Interviewer: The target is an ArsR-family transcription regulator from Lactobacillaceae: MVSSEEALQEFRETIPIFEVLADERRQQIMIELSQHAQGMTVGELTERMHISQPAVSHQLKTLKERHFVAVEHQGTRNYYRVTFDAPLTQVEHLIHTLKADLELKPYLH

The starting nanobody, numbered sequentially along its chain: EVQLVESGGGLVQAGGSLRLSCVASGIDISKSTMAWYRQPPGNERDWVATIGSDVAYYADSVKGRFTVSRDNAKNTLYLQMNSLEPEDTATYYCWDFKRGIWGQGTLVTVSS

Computed backbone of the complex, before any changes:
């Protein structure tokens, strides 16, 4: 059985995942990219956003650093695609940890 | 660079035992939450066991049969598997929680 201290530590380590997703601009970028399996350039994303191209590029850097998107270089162009596996697996594992927490057991079925 | 390498898989008869190893480089496993996952043929990857700082915990299907441990001197994670059943047949993966890093897997086949 997992102690509440260990469960809380894992929860705290997942906070950056939720902080990345809490921003409306990053949410919109993820939505646009999810609709384009081939990927999108910064310019293409900017056409669908209400912020400047430098601002879009900045948000993409944050998403890439946290493994929400990947970039593929094709000639002189950079295409961004959704990659969600790593953050998704971490959140999934947190759920396993919470379900193993002895103090939470009475609230679970 | 962080790398996880599993070994110890193979063919074993039902009721038998195997010990899997996961050698880590680039991280200190004594301070890491590490897990074992498995992927049965044709199925999704399933959580098996986790070891945190002080506590190990297990999926219900393996409780009492599998034990996760680590040897800090060798920077190696272990999975001791006893009383193996054909349903335990899978590729077993070592996983680092904080960085989201997988090993390449080691195949375990349990014959009846």
């Amino acid at each position: 059985m997992v102690s509440s201290e260990e469960a809380l530590q894992e929860f705290r380590e997942t906070i950056p995942i939720f902080e990345v997703l809490a921003d409306e601009r990053r949410q919109q970028i993820m939505i646009e990219l999810s609709q384009h399996a081939q990927g999108m350039t910064v310019g293409e994303l900017t056409e669908r956003m209400h912020i400047s191209q430098p601002a879009v590029s900045h948000q993409l850097k944050t998403l890439k650093e946290r493994h929400f998107v990947a970039v593929e270089h094709q000639g002189t162009r950079n295409y961004y695609r959704v990659t969600f596996d790593a953050p998704l697996t971490q959140v999934e594992h947190l759920i396993h940890t919470l379900k193993a927490d002895l103090e939470l057991k009475p609230y679970l079925h | 660079e962080v790398q996880l390498v599993e070994s110890g898989g193979g063919l074993v008869q039902a009721g038998g035992s195997l010990r899997l190893s996961c050698v880590a480089s680039g991280i200190d496993i004594s301070k890491s939450t590490m897990a074992w996952y498995r992927q049965p043929p044709g199925n999704e990857r399933d959580w098996v066991a986790t070891i945190g700082s002080d506590v190990a915990y297990y999926a219900d299907s393996v409780k009492g049969r599998f034990t996760v441990s680590r040897d800090n001197a060798k920077n190696t994670l272990y999975l001791q598997m006893n009383s193996l059943e054909p349903e335990d047949t899978a590729t077993y993966y070592c996983w680092d929680f904080k960085r989201g890093i997988w090993g390449q897997g080691t195949l375990v086949t349990v014959s009846s």

Designer: Every structure here, and every gain, loss or tie, is computed rather than measured.

Interviewer: The first trial is V55F/K98W. Binder V55, in CDR2, rests against target M1 and E6, and the backbone of K98, in CDR3, hydrogen-bonds to target Q90. Any binding benefit?

Designer: None. It's a predicted liability, and no reliable pose emerges. The added bulk may be hard to accommodate, but either mutation could be responsible.

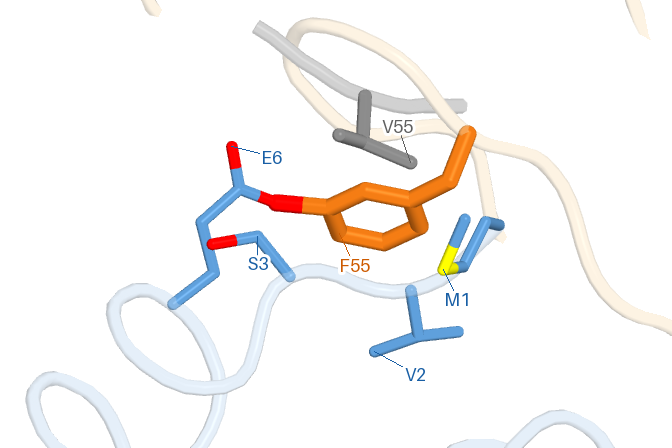
V55F beside target M1, V2 and E6, with the old side chain gray, the new one orange and target residues blue. Only one of the repeated predictions is pictured each time, with dashes for its possible hydrogen bonds; a bond that most other predictions lack is treated as absent in the text.

Interviewer: Binder Y57, in CDR2, lies against target V2, T97 and A100 and hydrogen-bonds to T97, while G100, in CDR3, grazes target Q90. Is Y57H/G100R harmful or helpful?

Designer: Harmful, the predictions say, with the pose left uncertain. Histidine's smaller, more polar ring may cover that patch poorly, though the arginine could also be at fault.

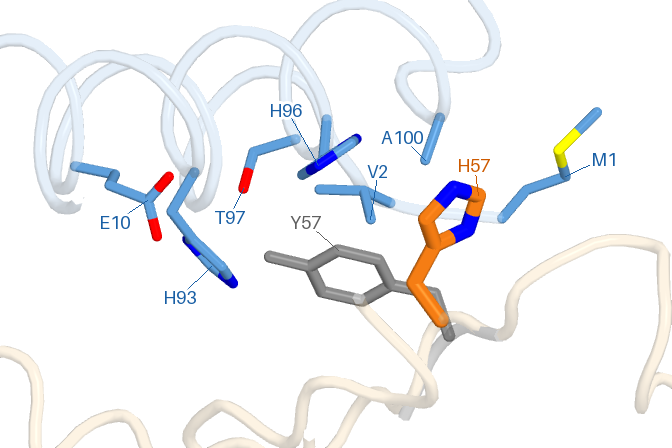
Y57H laid onto the template's pose, near target V2, T97 and A100.

Interviewer: Binder F97, in CDR3, contacts target E10, Q90 and H93, with a backbone hydrogen bond to Q90. Is binding diminished in the F97L variant?

Designer: No; predicted binding is enhanced, so this becomes the template, the design we build on. Leucine keeps E10 and H93, although binder positions 97 and 98 both lose their backbone bonds to Q90. The contacts don't explain the gain; perhaps a smaller side chain fits these polar surroundings more easily.

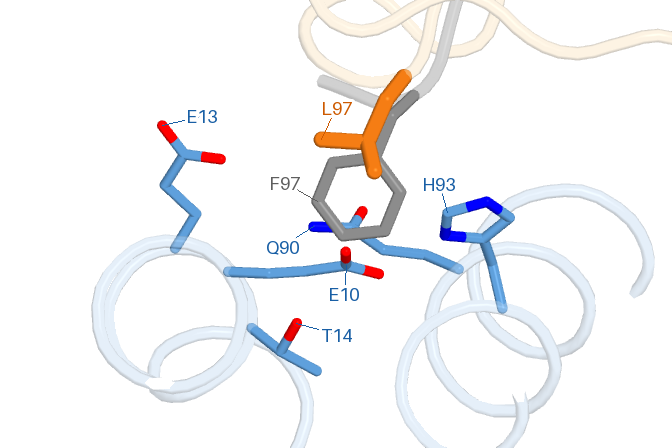
F97L among target E10, Q90 and H93.

Interviewer: Binder G52, in CDR2, only brushes target E6. True or false: G52S strengthens binding.

Designer: False; predicted binding is essentially unchanged, so glycine stays. Serine also just brushes E6, apparently adding nothing useful. Elsewhere, binder W95 loses contact with target Q90, and L97 with target H93.

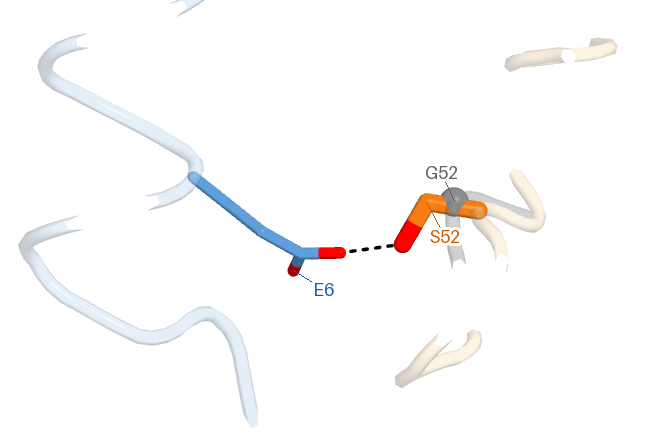
G52S near target E6.

Interviewer: Binder A56, in CDR2, scarcely reaches target M1, and L97 sits against target E10 and H93. Before I put A56V/L97V on the order sheet, does it hurt binding?

Designer: Yes, predicted binding suffers, and the model finds no convincing placement. Valine is shorter than leucine and branches next to the backbone, which might fit badly at 97, but A56V may contribute.

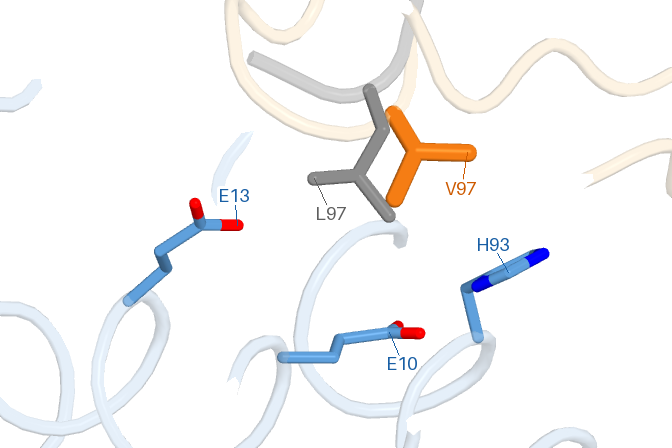
L97V near target E10, E13 and H93.

Interviewer: Binder K98 now has no consistent contact with the target. Any benefit from K98R?

Designer: No benefit, no harm, as modelled, and we keep lysine. Arginine finds no lasting partner either, which probably explains the tie, although the binder's framework W102 gains a hydrogen bond to target D85.

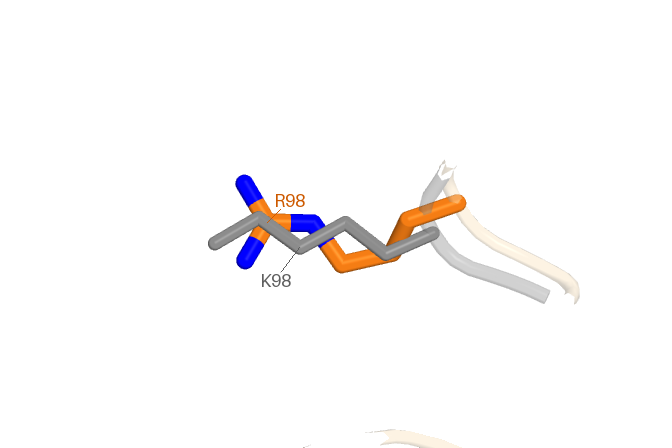
K98R, with no target residue close enough to be drawn.

Interviewer: Back to binder Y57, with its packing on target V2, T97 and A100 and its hydrogen bond to T97. Is Y57M alone harmful or helpful?

Designer: Very harmful, by prediction, leaving no dependable pose. Methionine is hydrophobic but has neither a flat ring nor a good hydrogen-bond donor, and this site probably rewards both.

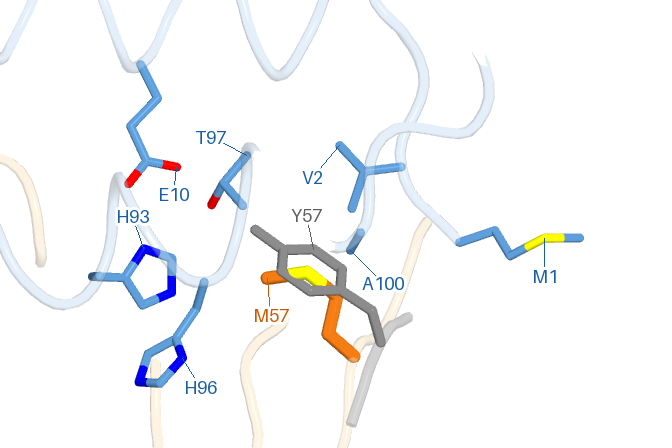
Y57M near target V2, T97 and A100.

Interviewer: Binder T33, in CDR1, has only a marginal contact with target H93. Is binding diminished in the T33S variant?

Designer: Yes, predicted binding is diminished, and the pose becomes doubtful. So faint a contact doesn't explain why losing a methyl group matters.

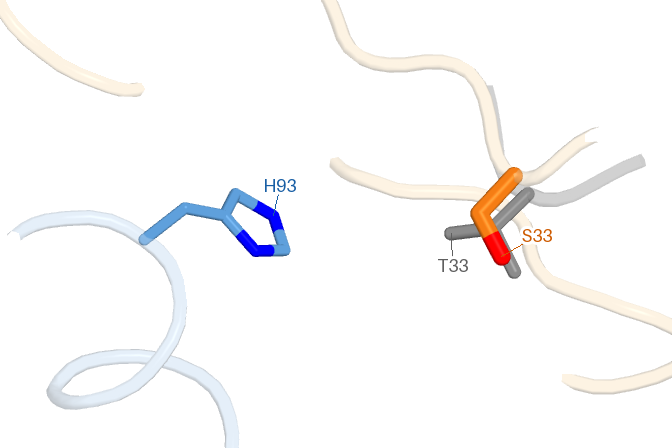
T33S near target H93.

Interviewer: Binder W95, in CDR3, lies across target T89, Q90 and H93, and L97 meets target E10 and H93. True or false: W95Y/L97I strengthens binding.

Designer: False; computed binding gets much weaker, with no trustworthy pose. Tyrosine offers less ring surface to the target helix, and isoleucine branches early, like valine. Either could be costly.

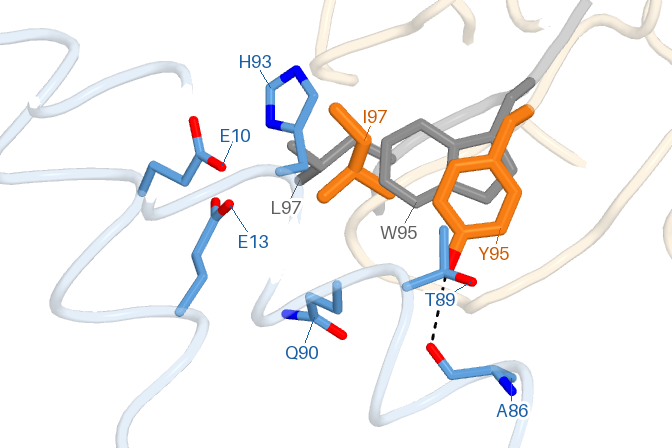
W95Y and L97I near target E10, T89, Q90 and H93.

Interviewer: Binder V55 touches target M1, V2 and E6 in this template, and L97 still touches E10 and H93. Before I order V55F/L97E, does it hurt binding?

Designer: Yes, predicted binding suffers badly, and no clear pose remains. Glutamate at 97 would plausibly be repelled by target E10 and nearby E13. But V55F has appeared in a weaker variant before, so charge may not be the whole story.

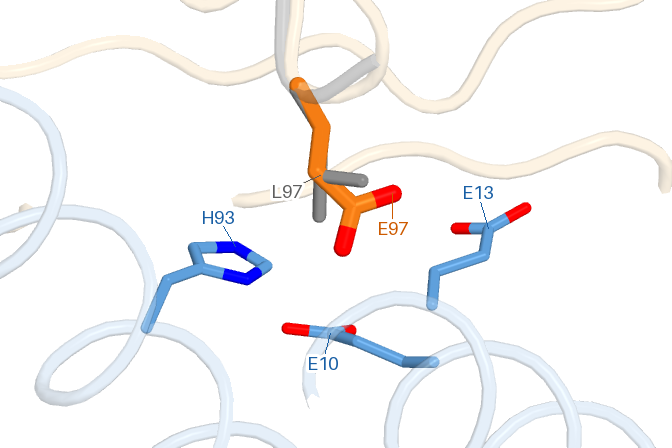
L97E laid onto the template's pose, near target E10, E13 and H93.

Interviewer: In the binder's CDR2, T50 both packs against and hydrogen-bonds to target H93, while S53 skims target E6. Any benefit from T50N/S53G?

Designer: None. It's a large predicted liability, without a credible pose. Asparagine may not reproduce threonine's fit against H93, and glycine may loosen the loop. This trial can't separate the two.

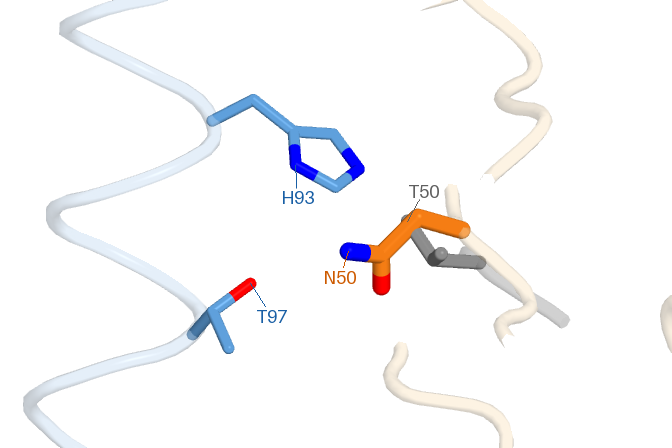
T50N near target H93 and T97.

Interviewer: Is W95N harmful or helpful? It replaces only the binder tryptophan covering target T89, Q90 and H93.

Designer: Severely harmful in the model, which can't settle on a pose. A small amide probably can't replace the broad surface that tryptophan lays against this helix.

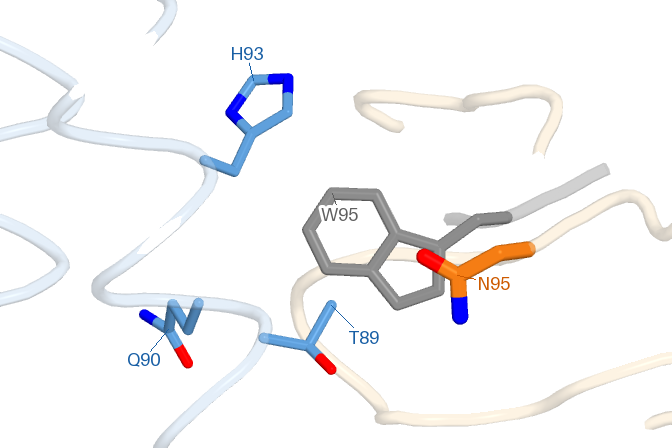
W95N near target T89, Q90 and H93.

Interviewer: Binder A56 hardly meets target M1, whereas Y57 covers target V2, T97 and A100 and bonds to T97. Is binding diminished in the A56M/Y57L variant?

Designer: Yes, greatly diminished by prediction, and the placement is unresolved. A56M may play a part, but the result echoes Y57M: hydrophobicity alone seems insufficient at 57.

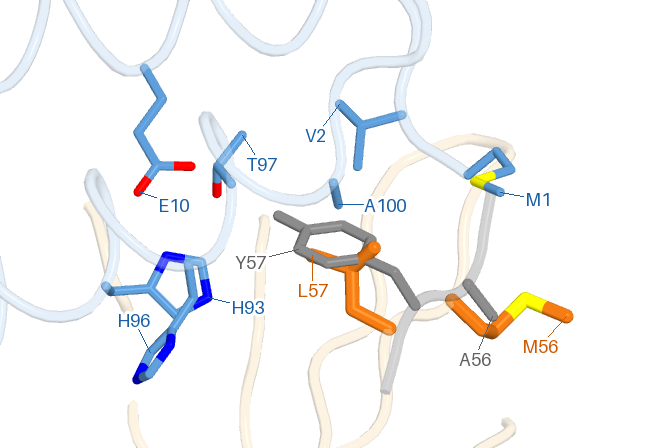
A56M and Y57L near target M1, V2, T97 and A100.

Interviewer: Binder D54, in CDR2, is just within reach of target E6. True or false: D54W strengthens binding.

Designer: False; modelled binding gets weaker, and the pose is unreliable. Removing an acid near a glutamate sounds attractive, but tryptophan may crowd or distort the loop. The contacts leave the cause open.

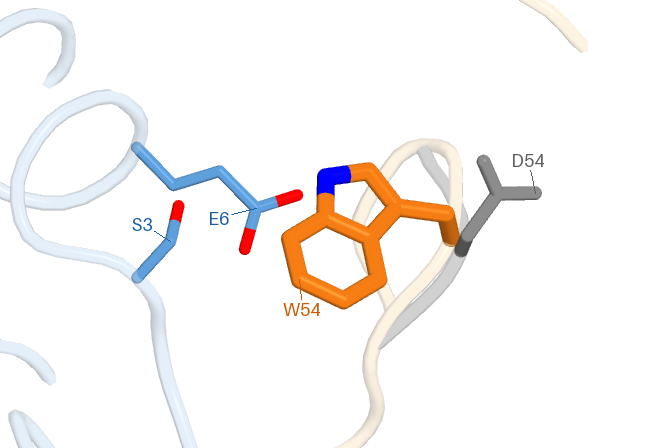
D54W laid onto the template's pose, near target S3 and E6.

Interviewer: Next is T33R/Y57W. Binder T33 grazes target H93, and Y57 has its usual contacts with target V2, T97 and A100. Before I order it, does it hurt binding?

Designer: No, it's predicted to help, and it becomes the template. R33 forms salt bridges with target E6, E10 and E13, an acidic stretch along one helix face. W57 keeps tyrosine's contacts, including the hydrogen bond to T97, and also reaches E6 and H93. Charge pairing and a larger ring are both plausible reasons, but neither mutation is tested alone.

The binder's other contacts shift too. W95 trades target Q90 and H93 for A86, L97 leaves E10, W47 reaches H93, and W102 hydrogen-bonds to D85.

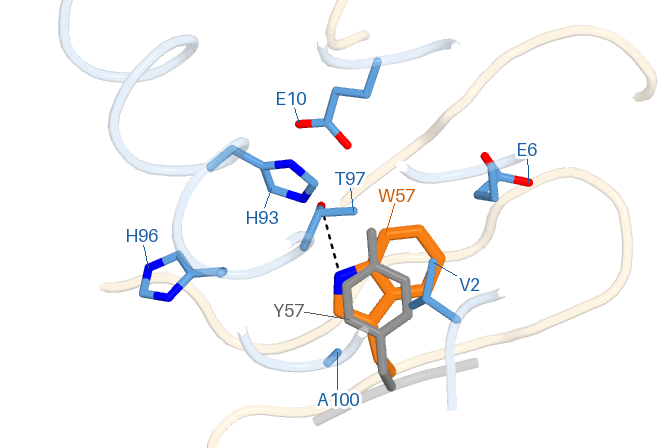
Y57W among target V2, E6, H93, T97 and A100.

Interviewer: Binder G52 still only brushes target E6. Any benefit from G52S on this template?

Designer: No predicted benefit or harm, so glycine stays again. S52 now hydrogen-bonds to E6, but neighbouring binder S53 loses its own hydrogen bonds to that glutamate. It looks like an exchange of partners with no net gain.

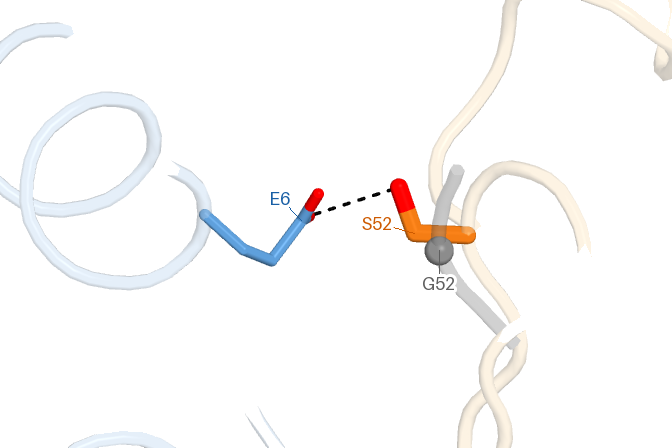
G52S beside target E6.

Interviewer: Binder L97 now rests only against target H93. Is L97N harmful or helpful?

Designer: Very helpful, according to the prediction, and it's our new template. N97 keeps the H93 contact, hydrogen-bonds to target E10 and restores the backbone bond to Q90. Binder R33 gains H93 and W95 regains Q90, while W47 lets go of H93. A neutral amide likely suits this spot because it can donate a hydrogen bond to E10, which leucine's side chain cannot, without bringing a negative charge.

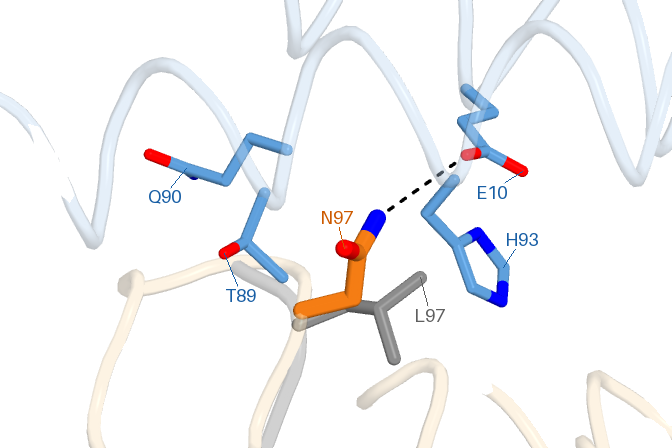
L97N among target E10, Q90 and H93.

Interviewer: Binder S53 hydrogen-bonds to target E6 through side chain and backbone, and K98 lightly touches target E13 and Q90. Is binding diminished in the S53G/K98R variant?

Designer: No, predicted binding is about the same, and the template stands. G53 has no stable contact, while R98 leans on E13 and makes a backbone hydrogen bond to Q90. A loss and a gain may cancel, or both may matter little.

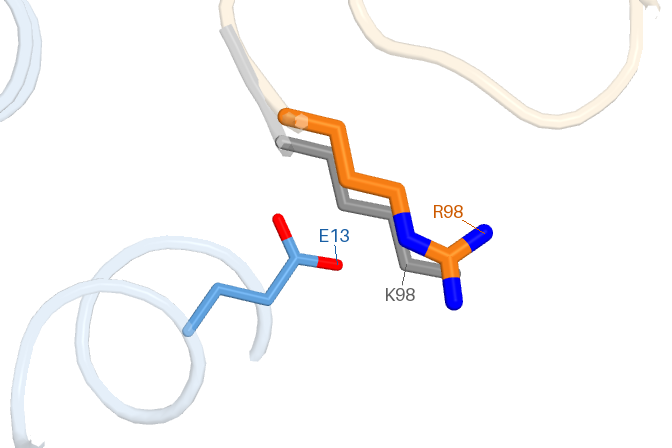
K98R beside target E13.

Interviewer: Which design comes out best overall?

Designer: The one carrying T33R/Y57W/F97N, with position 97 changed by way of leucine. Its predicted binding is far better than the starting design's, though the modelled interface is only moderately confident.

Its sequence is: EVQLVESGGGLVQAGGSLRLSCVASGIDISKSRMAWYRQPPGNERDWVATIGSDVAWYADSVKGRFTVSRDNAKNTLYLQMNSLEPEDTATYYCWDNKRGIWGQGTLVTVSS

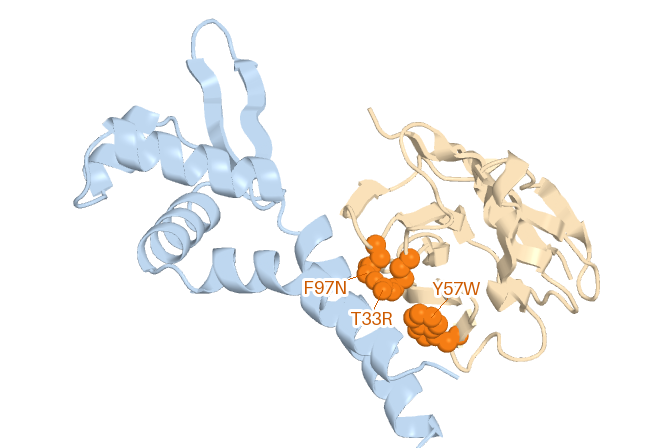
The final complex, with the target pale blue, the binder pale orange and side chains that differ from the start as orange spheres.

Interviewer: So what does this target want from a binder?

Designer: The predictions favor polar partners for its acidic helix: arginine at binder 33 facing target E6, E10 and E13, and a neutral amide at 97 bonding to E10. They also favor broad aromatic surfaces. Binder 57 suits tyrosine or tryptophan, covering target V2, T97 and A100 while hydrogen-bonding to T97, and binder 95 suits tryptophan against target A86, T89 and Q90.

Binder T50 appears worth keeping against target H93. The framework contributes as well, with Y37 and W102 on target T89, W47 on H96, and R45 forming a salt bridge with D85. Serine at binder 52 and arginine at 98 seem tolerated without adding anything.

The predictions argue against methionine at 57, asparagine at 95, serine at 33 and tryptophan at 54. Glutamate, valine or isoleucine at 97, histidine or leucine at 57, and phenylalanine at 55 also look risky, though each appears only alongside another mutation.